The starting design is a 114-residue nanobody that sits against an ArsR family transcriptional regulator from Aeropyrum, mainly through its CDR2 loop. Every structure and binding outcome here is a computer prediction, with nothing measured.

Target: MGSTPDSIAGKEEGIVEEEGVMYVRGYRHIAKVAHALANETRTRIIELLADGPKTLDELSEVLGQSKANISSQIRKLEEIGIVVPRYQPGDRGIRKTVELRARRIVLMLE

Starting nanobody: QVQLVESGGGLVQVGGSLRLSCVVSGSTFSDNPIGWYRQAPGKRREMVADINRYGFAIYAGSVKGRFTISRDNAKKTSYLQMNNVKPEDTGVYYCRLEAGGSYWGQGTQVTVSS

Predicted structure:
């Protein structure tokens, strides 16, 4: 009874986001998404973002890695759309955070 | 200052086509994702399509296969091609840019008549 969006189920490559799930179809899209996830630091970042948006400083502190490295890893996640930047008011002016677009990724191998 | 101006909205018959444009000024544009959202009366604003700097597009399930998002970095413009429109596509369409800030356009009304 669960549904995969009809527009992606049949044939067309691409990515559909529906209710927090990213549906990925097509060999090029699947390979690019899988490549972005194939790194321990990037999957740790995703795990941390499941609890809510974070700044690069927060991610850098928790992961014990430089802000430059964290920024580079975030860019790779942004490239496939699983992570999106946000700007919000904070204690020290405008606060840039990153957050998850989706919590589940479905690779449609058919 | 960063400004986003949508255009191209209007009345379109069911099954018809319409092309929306979003022109960005005051930003580099090419390094940033840009997206289209819509809001129907009485509903919250929802994502329609998003395209990143690499041309990687993500669509809402309700529009996949009918709408196409694109970008022209030289013109600092994003397009939303709307084909085979349906009554549920009626609403105000907004573009959004995440570039040193989160910026929205004023919106352009799309009305699908049966």
């Amino acid at each position: 009874m669960g549904s995969t969006p009809d527009s992606i189920a049949g044939k067309e490559e691409g990515i559909v986001e529906e209710e927090g799930v990213m549906y990925v179809r097509g060999y090029r899209h699947i390979a690019k998404v899988a490549h972005a996830l194939a790194n321990e630091t990037r999957t740790r970042i995703i795990e941390l973002l499941a609890d809510g948006p974070k700044t690069l400083d927060e991610l850098s502190e928790v992961l014990g890695q430089s802000k430059a490295n964290i920024s580079s890893q975030i860019r790779k996640l942004e490239e496939i759309g699983i992570v999106v930047p946000r700007y919000q008011p904070g204690d020290r002016g405008i606060r840039k955070t990153v957050e998850l677009r989706a919590r589940r990724i479905v690779l449609m191998l058919e | 200052q960063v400004q986003l101006v949508e255009s191209g909205g209007g009345l379109v018959q069911v099954g018809g086509s319409l092309r929306l444009s979003c022109v960005v000024s005051g930003s580099t544009f090419s390094d940033n994702p840009i997206g289209w959202y819509r809001q129907a009366p009485g509903k919250r604003r929802e994502m329609v399509a998003d395209i990143n700097r690499y041309g990687f597009a993500i669509y809402a399930g309700s529009v996949k296969g009918r709408f196409t998002i694109s970008r022209d970095n030289a013109k600092k413009t994003s397009y939303l091609q709307m084909n085979n429109v349906k009554p549920e596509d009626t609403g105000v369409y907004y573009c959004r840019l995440e570039a040193g800030g989160s910026y929205w356009g004023q919106g352009t009304q799309v009305t699908v008549s049966s």

Residues are numbered sequentially along each chain, without an antibody numbering scheme. In CDR2, Phe56 and Ile58 rest against the target's Ile15, Tyr59 pairs backbone to backbone with the same strand, and Asp50 forms a salt bridge with the target's Arg101. CDR3 lies along target residues Pro85 to Tyr87. Each variant is built on the best design so far, the parent sequence, and compared with it.

## Three changes in CDR2

Are Tyr54→Asp, Ile58→Pro and Tyr59→Asn predicted to make the binder stick better? On the target, Tyr54 touches Glu79, Ile58 touches Ile15, Gly81 and Arg101, and Tyr59 shares backbone hydrogen bonds with Ile15 and Glu17.

No, predicted binding is far worse, and no reliable pose emerges. Proline may distort the backbone pairing, while aspartate may repel the target's Glu79.

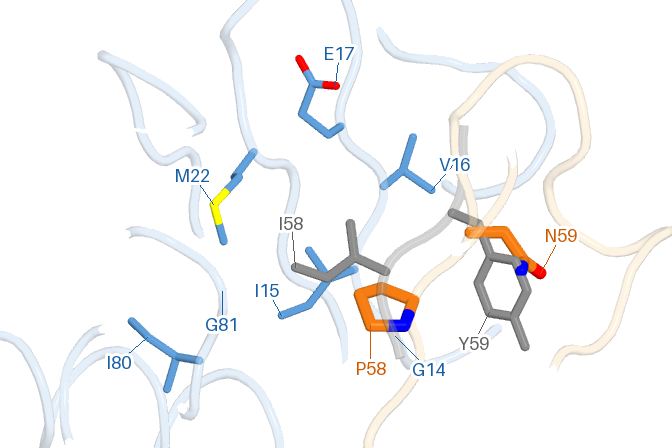
Ile58→Pro and Tyr59→Asn laid onto the parent's pose, with old side chains gray, new ones orange and target residues, including Ile15 and Glu17, blue. Dashes in these pictures mark polar contacts in a single prediction; a bond that most other predictions lack is treated as absent in the text.

## Two glutamates and a leucine

Is computed binding gained or reduced with Asp50→Glu, Tyr54→Leu and Gly101→Glu? The old residues respectively pair with the target's Arg101, lean on its Glu79 and graze its Tyr87.

Sharply reduced, the model predicts. With no dependable pose, the loss cannot be traced to a contact.

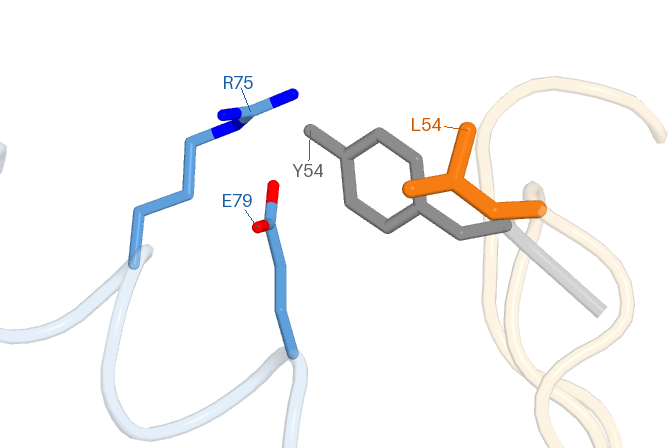
Tyr54→Leu beside the target's Arg75 and Glu79.

## Trading aromatic rings

Do Phe56→Tyr, Tyr59→Phe and Ala99→Ile weaken or strengthen modelled binding? Phe56 nestles among the target's Ile15, His29, Lys32 and Ile80, Tyr59 pairs with its strand, and Ala99 brushes its Tyr87.

They weaken predicted binding and leave the pose uncertain. The added hydroxyl at position 56 may suit that partly hydrophobic patch poorly.

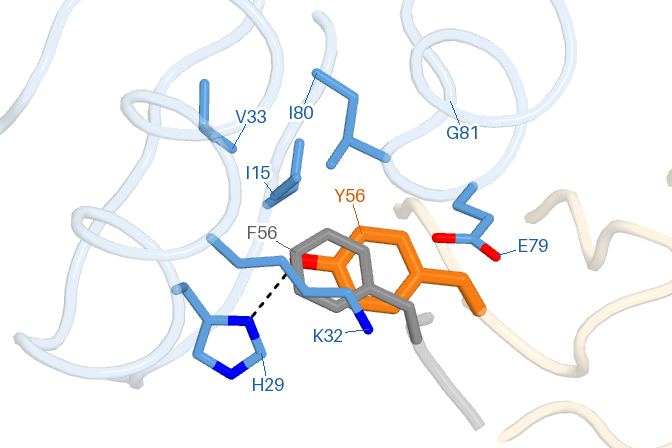
Phe56→Tyr among the target's Ile15, His29, Lys32 and Ile80.

## Positions 50, 56 and 59

Would Asp50→Pro, Phe56→Tyr and Tyr59→Val raise or lower predicted binding? These positions supply the salt bridge to the target's Arg101, packing around its Ile80 and the strand pairing.

Lower it greatly, the model expects. No clear pose results, but proline cannot form a salt bridge and may disturb the binder's own strand.

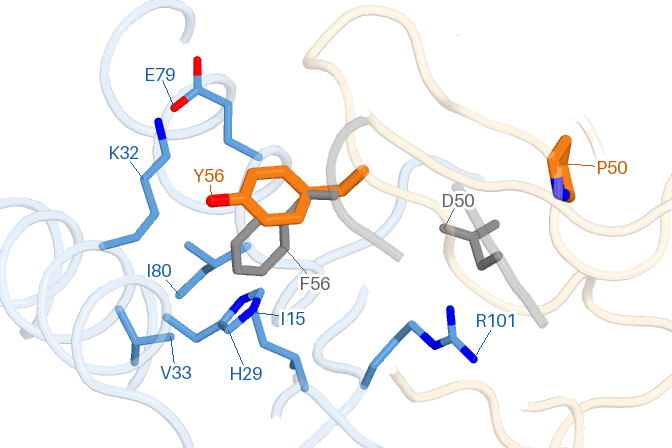
Phe56→Tyr and Asp50→Pro with the target's Ile15, His29, Ile80 and Arg101.

## Proline at 57

Is Ala57→Pro expected to improve the binder's hold? Ala57 only skims the target's Ile15.

No, predicted binding stays roughly where it was, and the substitution is dropped. Proline skims Ile15 too. The binder's Arg53 gains a salt bridge to the target's Glu78, and its Ile58 reaches the target's Glu17, so extra contacts need not bring a benefit.

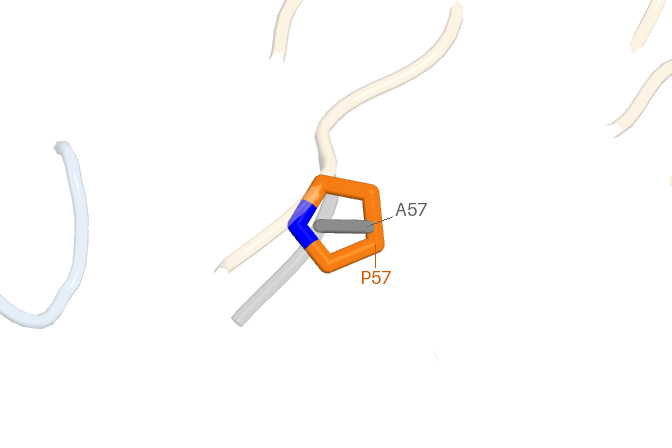
Ala57→Pro, with no target residue close enough to be drawn.

## Charges at 58 and 102

Is computed binding gained or lost with Ile58→Lys, Tyr59→Phe and Ser102→Asp? Ile58 lies against the target's Ile15, Gly81 and Arg101, Tyr59 pairs with its strand, and Ser102 grazes its Tyr87.

Much is lost in the prediction, and the pose is unresolved. A lysine near the target's positive Arg101 is one plausible cause.

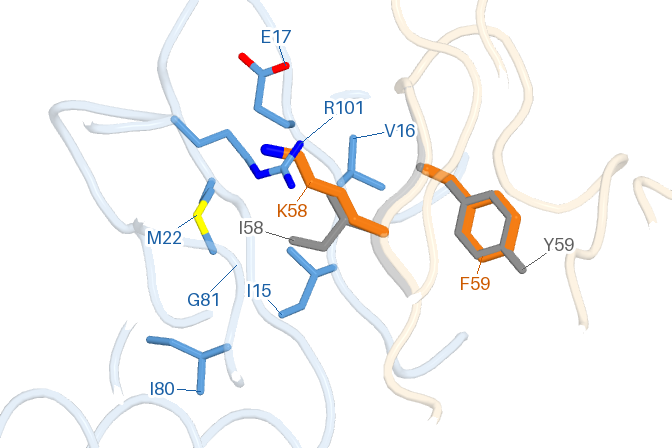
Ile58→Lys and Tyr59→Phe laid onto the parent's pose, near the target's Ile15, Glu17 and Arg101.

## Positions 50, 59 and 100

Do Asp50→Leu, Tyr59→Ile and Gly100→Asp weaken or strengthen predicted binding? Asp50 pairs with the target's Arg101, Tyr59 with its strand, and Gly100 makes a backbone hydrogen bond to its Tyr87.

They weaken computed binding severely. No trustworthy pose is available, though losing the salt bridge may contribute.

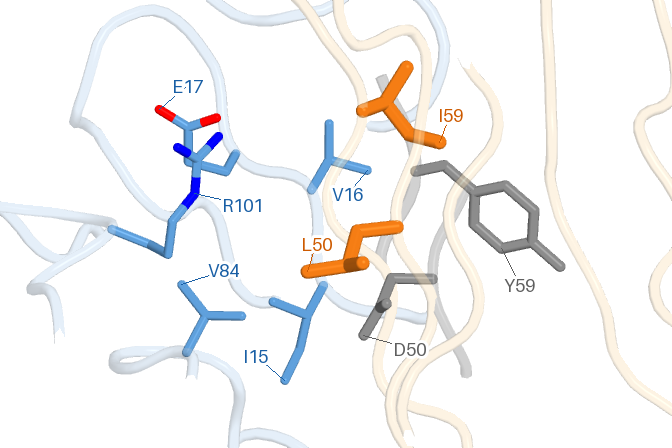
Tyr59→Ile and Asp50→Leu with the target's Ile15, Glu17, Val84 and Arg101.

## Methionine at 58

Would Ile58→Met alone raise or lower predicted binding? Isoleucine sits against the target's Ile15, Gly81 and Arg101.

Lower it, the model expects, and the pose becomes doubtful. Both residues are hydrophobic, which suggests that isoleucine's compact, branched shape matters.

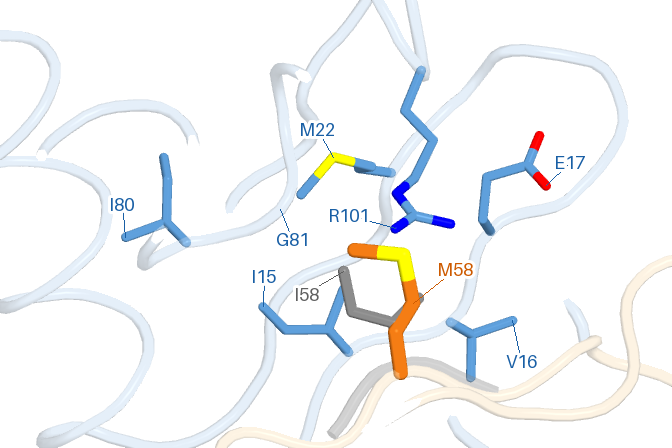
Ile58→Met laid onto the parent's pose, by the target's Ile15, Gly81 and Arg101.

## Position 58 and the glycine pair

Are Ile58→Leu, Gly100→Ser and Gly101→Glu expected to help the binder stick? Ile58 contacts the patch around the target's Ile15, while Gly100 hydrogen-bonds to the target's Tyr87 and Gly101 brushes it.

No, predicted binding is much worse, with no settled pose. Leucine branches differently and may fit poorly, but the lost glycines could matter as much.

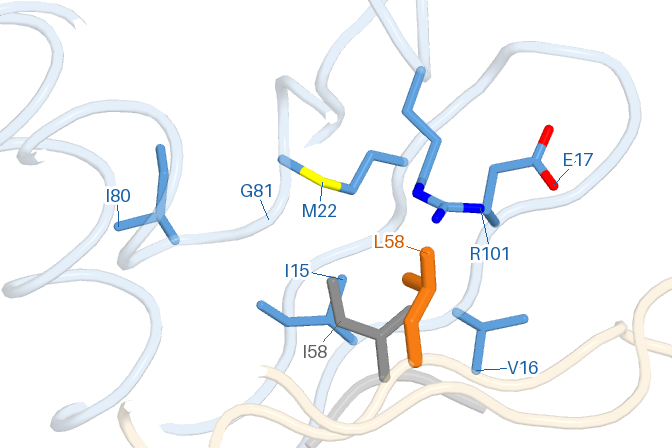
Ile58→Leu near the target's Ile15, Gly81 and Arg101.

## Lysine at 54

Is predicted binding gained or reduced with Tyr54→Lys? The tyrosine rests on the target's Glu79.

Greatly reduced, according to the model, which cannot place the binder reliably. A positive charge looks attractive beside glutamate, yet the ring's broad surface is apparently worth more.

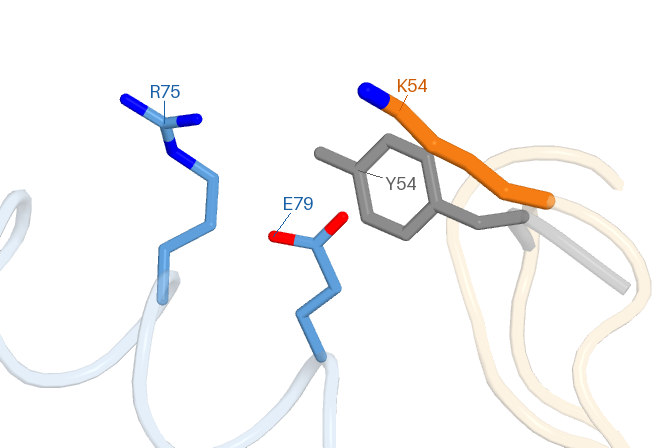
Tyr54→Lys laid onto the parent's pose, beside the target's Arg75 and Glu79.

## One change in each loop

Do Asn32→Tyr, Tyr54→Trp and Gly100→Val weaken or strengthen modelled binding? Asn32 has no consistent contact, Tyr54 touches the target's Glu79, and Gly100 hydrogen-bonds to its Tyr87.

They strengthen predicted binding, and this variant becomes the parent sequence. Tyr32 meets the target's Tyr87, Trp54 covers its Glu78 and Glu79, and Val100 fits against its Tyr87, Pro89 and Ile94. The binder's Gly101 gains a backbone hydrogen bond with Tyr87, though its Lys64 loses a salt bridge to the target's Glu12. Broader packing probably helps, but no single substitution can take the credit.

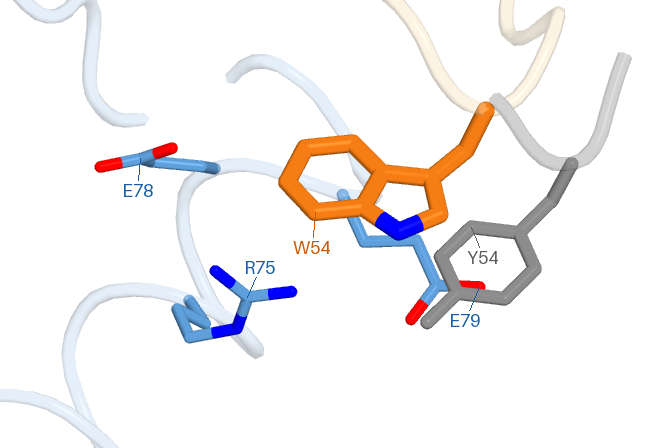
Tyr54→Trp with the target's Arg75, Glu78 and Glu79.

## Phenylalanine at 98

Would Glu98→Phe raise or lower predicted binding? In the new parent sequence, Glu98 leans on the target's Arg86.

Neither, the model expects, so the parent sequence stays. The ring only grazes the target's Pro85 and Tyr87, and contacts gained elsewhere, such as the binder's Pro33 against Pro85, make no evident difference.

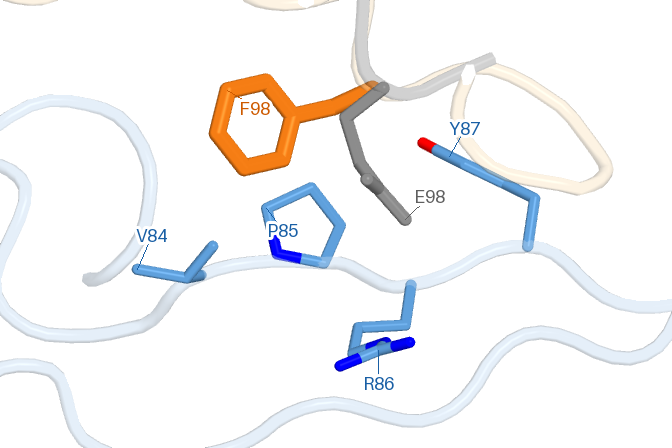
Glu98→Phe along the target's Val84 to Tyr87.

## Leucine at 33

Is Pro33→Leu expected to make the binder stick better? This CDR1 proline lightly touches the target's Pro85.

Yes, predicted binding improves, and Leu33 is carried forward. It merely brushes the target's Val84, so the contacts do not explain the gain. Replacing proline may let the loop settle differently.

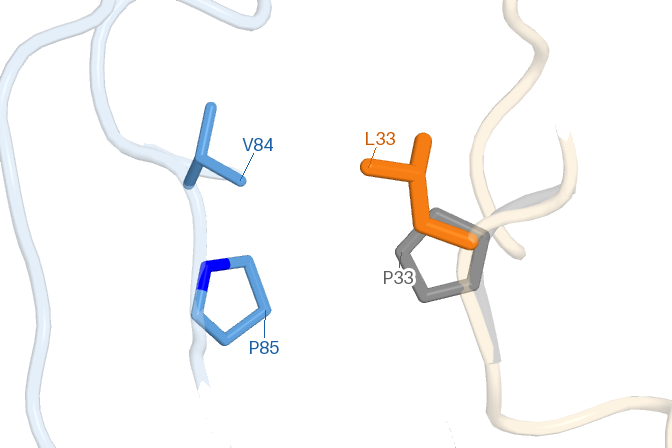
Pro33→Leu near the target's Val84 and Pro85.

## Glutamine at 98

Is predicted binding gained or reduced with Glu98→Gln? Glu98 now both touches the target's Arg86 and forms a salt bridge with it.

Neither; computed binding is about unchanged, and glutamate stays. Glutamine makes only glancing contact with the target's Val84 to Tyr87, suggesting that this salt bridge adds little.

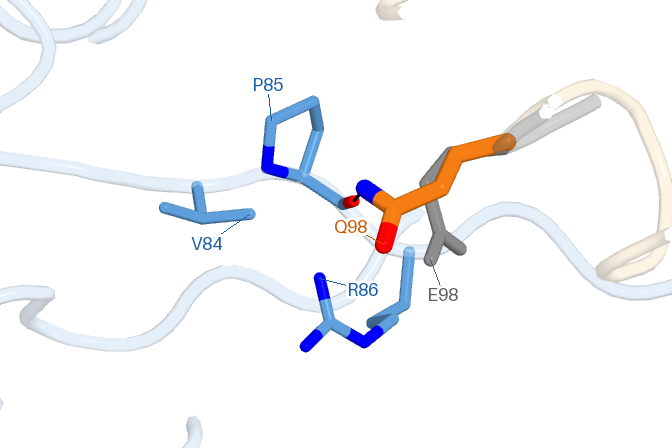
Glu98→Gln by the target's Val84, Pro85 and Arg86.

## Positions 32, 50 and 56

Do Tyr32→Arg, Asp50→Thr and Phe56→His weaken or strengthen predicted binding? On the target, Tyr32 contacts Tyr87, Asp50 pairs with Arg101, and Phe56 meets Ile15, His29, Glu79 and Ile80.

They weaken it in the model. Arg32 scarcely reaches Tyr87, Thr50 holds Arg101 by just a hydrogen bond, and His56 trades packing for a hydrogen bond to Glu79's backbone. These polar contacts seem not to repay what is lost.

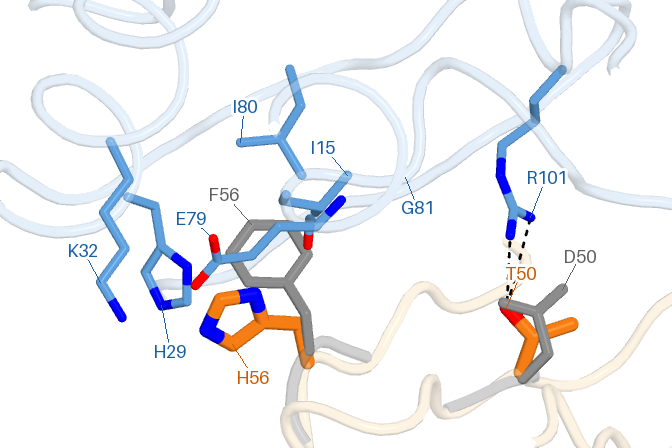
Phe56→His and Asp50→Thr with the target's His29, Glu79, Ile80 and Arg101.

## A glutamate and two tyrosines

Would Trp54→Glu, Ala57→Tyr and Glu98→Tyr raise or lower computed binding? Trp54 spans the target's Arg75, Glu78 and Glu79, Ala57 skims its Ile15, and Glu98 pairs with its Arg86.

Lower it steeply, the model expects. Tyr57 grazes the target's Ile15 and His29, and Tyr98 rests on its Val84. Glu54 is the likeliest culprit, as it covers less surface and puts a negative charge against the target's Glu79.

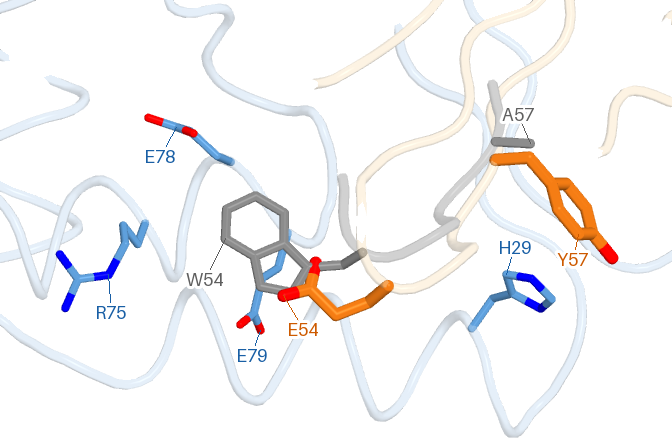
Trp54→Glu and Ala57→Tyr with the target's His29, Arg75, Glu78 and Glu79.

## Resizing three side chains

Are Trp54→Ala, Tyr59→Trp and Val100→Ile expected to improve the hold? Trp54 covers the target's helix around Glu79, Tyr59 pairs with its strand, and Val100 contacts its Tyr87, Gln88, Pro89 and Ile94.

No, predicted binding is far worse. Trp59 keeps the backbone bonds, but Ala54 hardly reaches Glu79, and Ile100, although larger than valine, retains only Ile94. Lost packing at either site could be responsible.

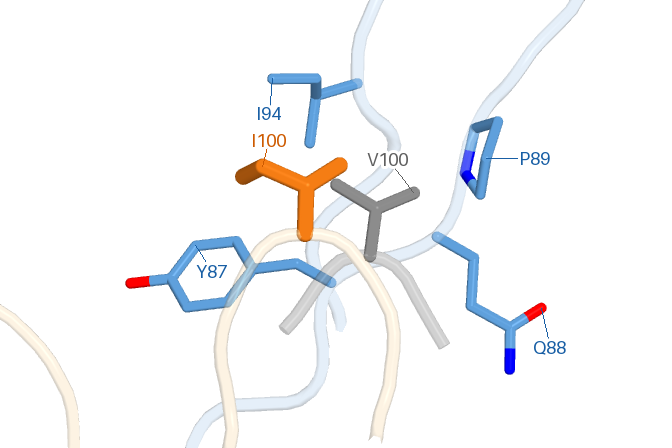
Val100→Ile with the target's Tyr87, Gln88, Pro89 and Ile94.

## Positions 52, 56 and 100

Is modelled binding gained or reduced with Asn52→Met, Phe56→Tyr and Val100→Gly? Asn52 hydrogen-bonds to the target's backbone at Glu78 and Glu79, Phe56 occupies the patch around its Ile80, and Val100 the one around its Tyr87.

Heavily reduced, in the prediction. Met52 touches the target's Gly81 but loses the hydrogen bonds, while Tyr56 stays packed and bonds to the target's His29. Gly100 makes little contact, and the binder's Tyr32 and Gly101 both release Tyr87, hinting that valine supports that cluster.

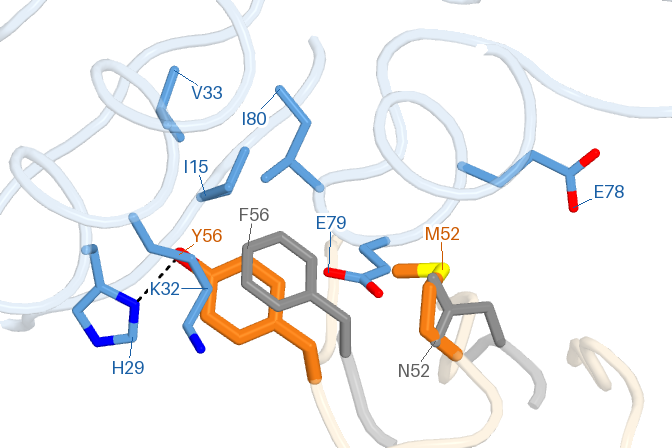
Phe56→Tyr and Asn52→Met with the target's His29, Glu78, Glu79 and Ile80.

## Positions 56, 96 and 98

Do Phe56→Met, Arg96→Lys and Glu98→Phe weaken or strengthen computed binding? Phe56 touches the target's Ile15, His29, Glu79 and Ile80. Arg96 lies near the target's similarly charged Arg86, with which Glu98 pairs.

They strengthen predicted binding, and all three are kept. Met56 retains Ile15, His29 and Ile80, Lys96 has no stable contact, and Phe98 settles on the target's Val84. Reduced repulsion and new hydrophobic packing may both help. Glu98→Phe alone is neutral in an earlier parent, so any benefit from it probably depends on its neighbors.

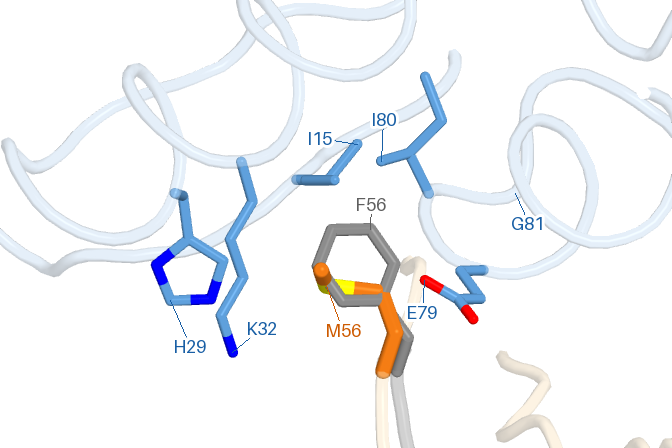
Phe56→Met among the target's Ile15, His29 and Ile80.

## What this target wants

That variant is the best overall, with a confidently modelled interface and far better predicted binding than the start. It carries Asn32→Tyr, Pro33→Leu, Tyr54→Trp, Phe56→Met, Arg96→Lys, Glu98→Phe and Gly100→Val.

Final nanobody: QVQLVESGGGLVQVGGSLRLSCVVSGSTFSDYLIGWYRQAPGKRREMVADINRWGMAIYAGSVKGRFTISRDNAKKTSYLQMNNVKPEDTGVYYCKLFAVGSYWGQGTQVTVSS

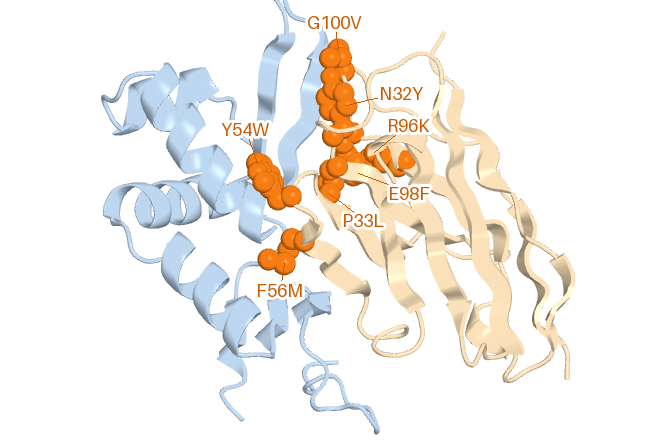
The final complex, with the target pale blue, the binder pale orange and side chains that differ from the start as orange spheres.

In CDR2, the predictions favor a broad aromatic at 54 over the target's Arg75, Glu78 and Glu79, methionine or phenylalanine at 56 against its Ile15, His29 and Ile80, and isoleucine at 58. The best designs also keep Asp50 opposite the target's Arg101, Asn52 bonded to its helix backbone and Tyr59 paired with its strand, although none of these three is tested alone.

Around the target's Tyr87, they favor the binder's Tyr32 and Val100 together, with Gly101 supplying a backbone bond. Leucine is preferred to proline at binder position 33, and position 98 tolerates several side chains. The predictions argue against small or charged residues at 54, replacing Ile58 even with another hydrophobic residue, and giving up close packing for a hydrogen bond or a promising charge.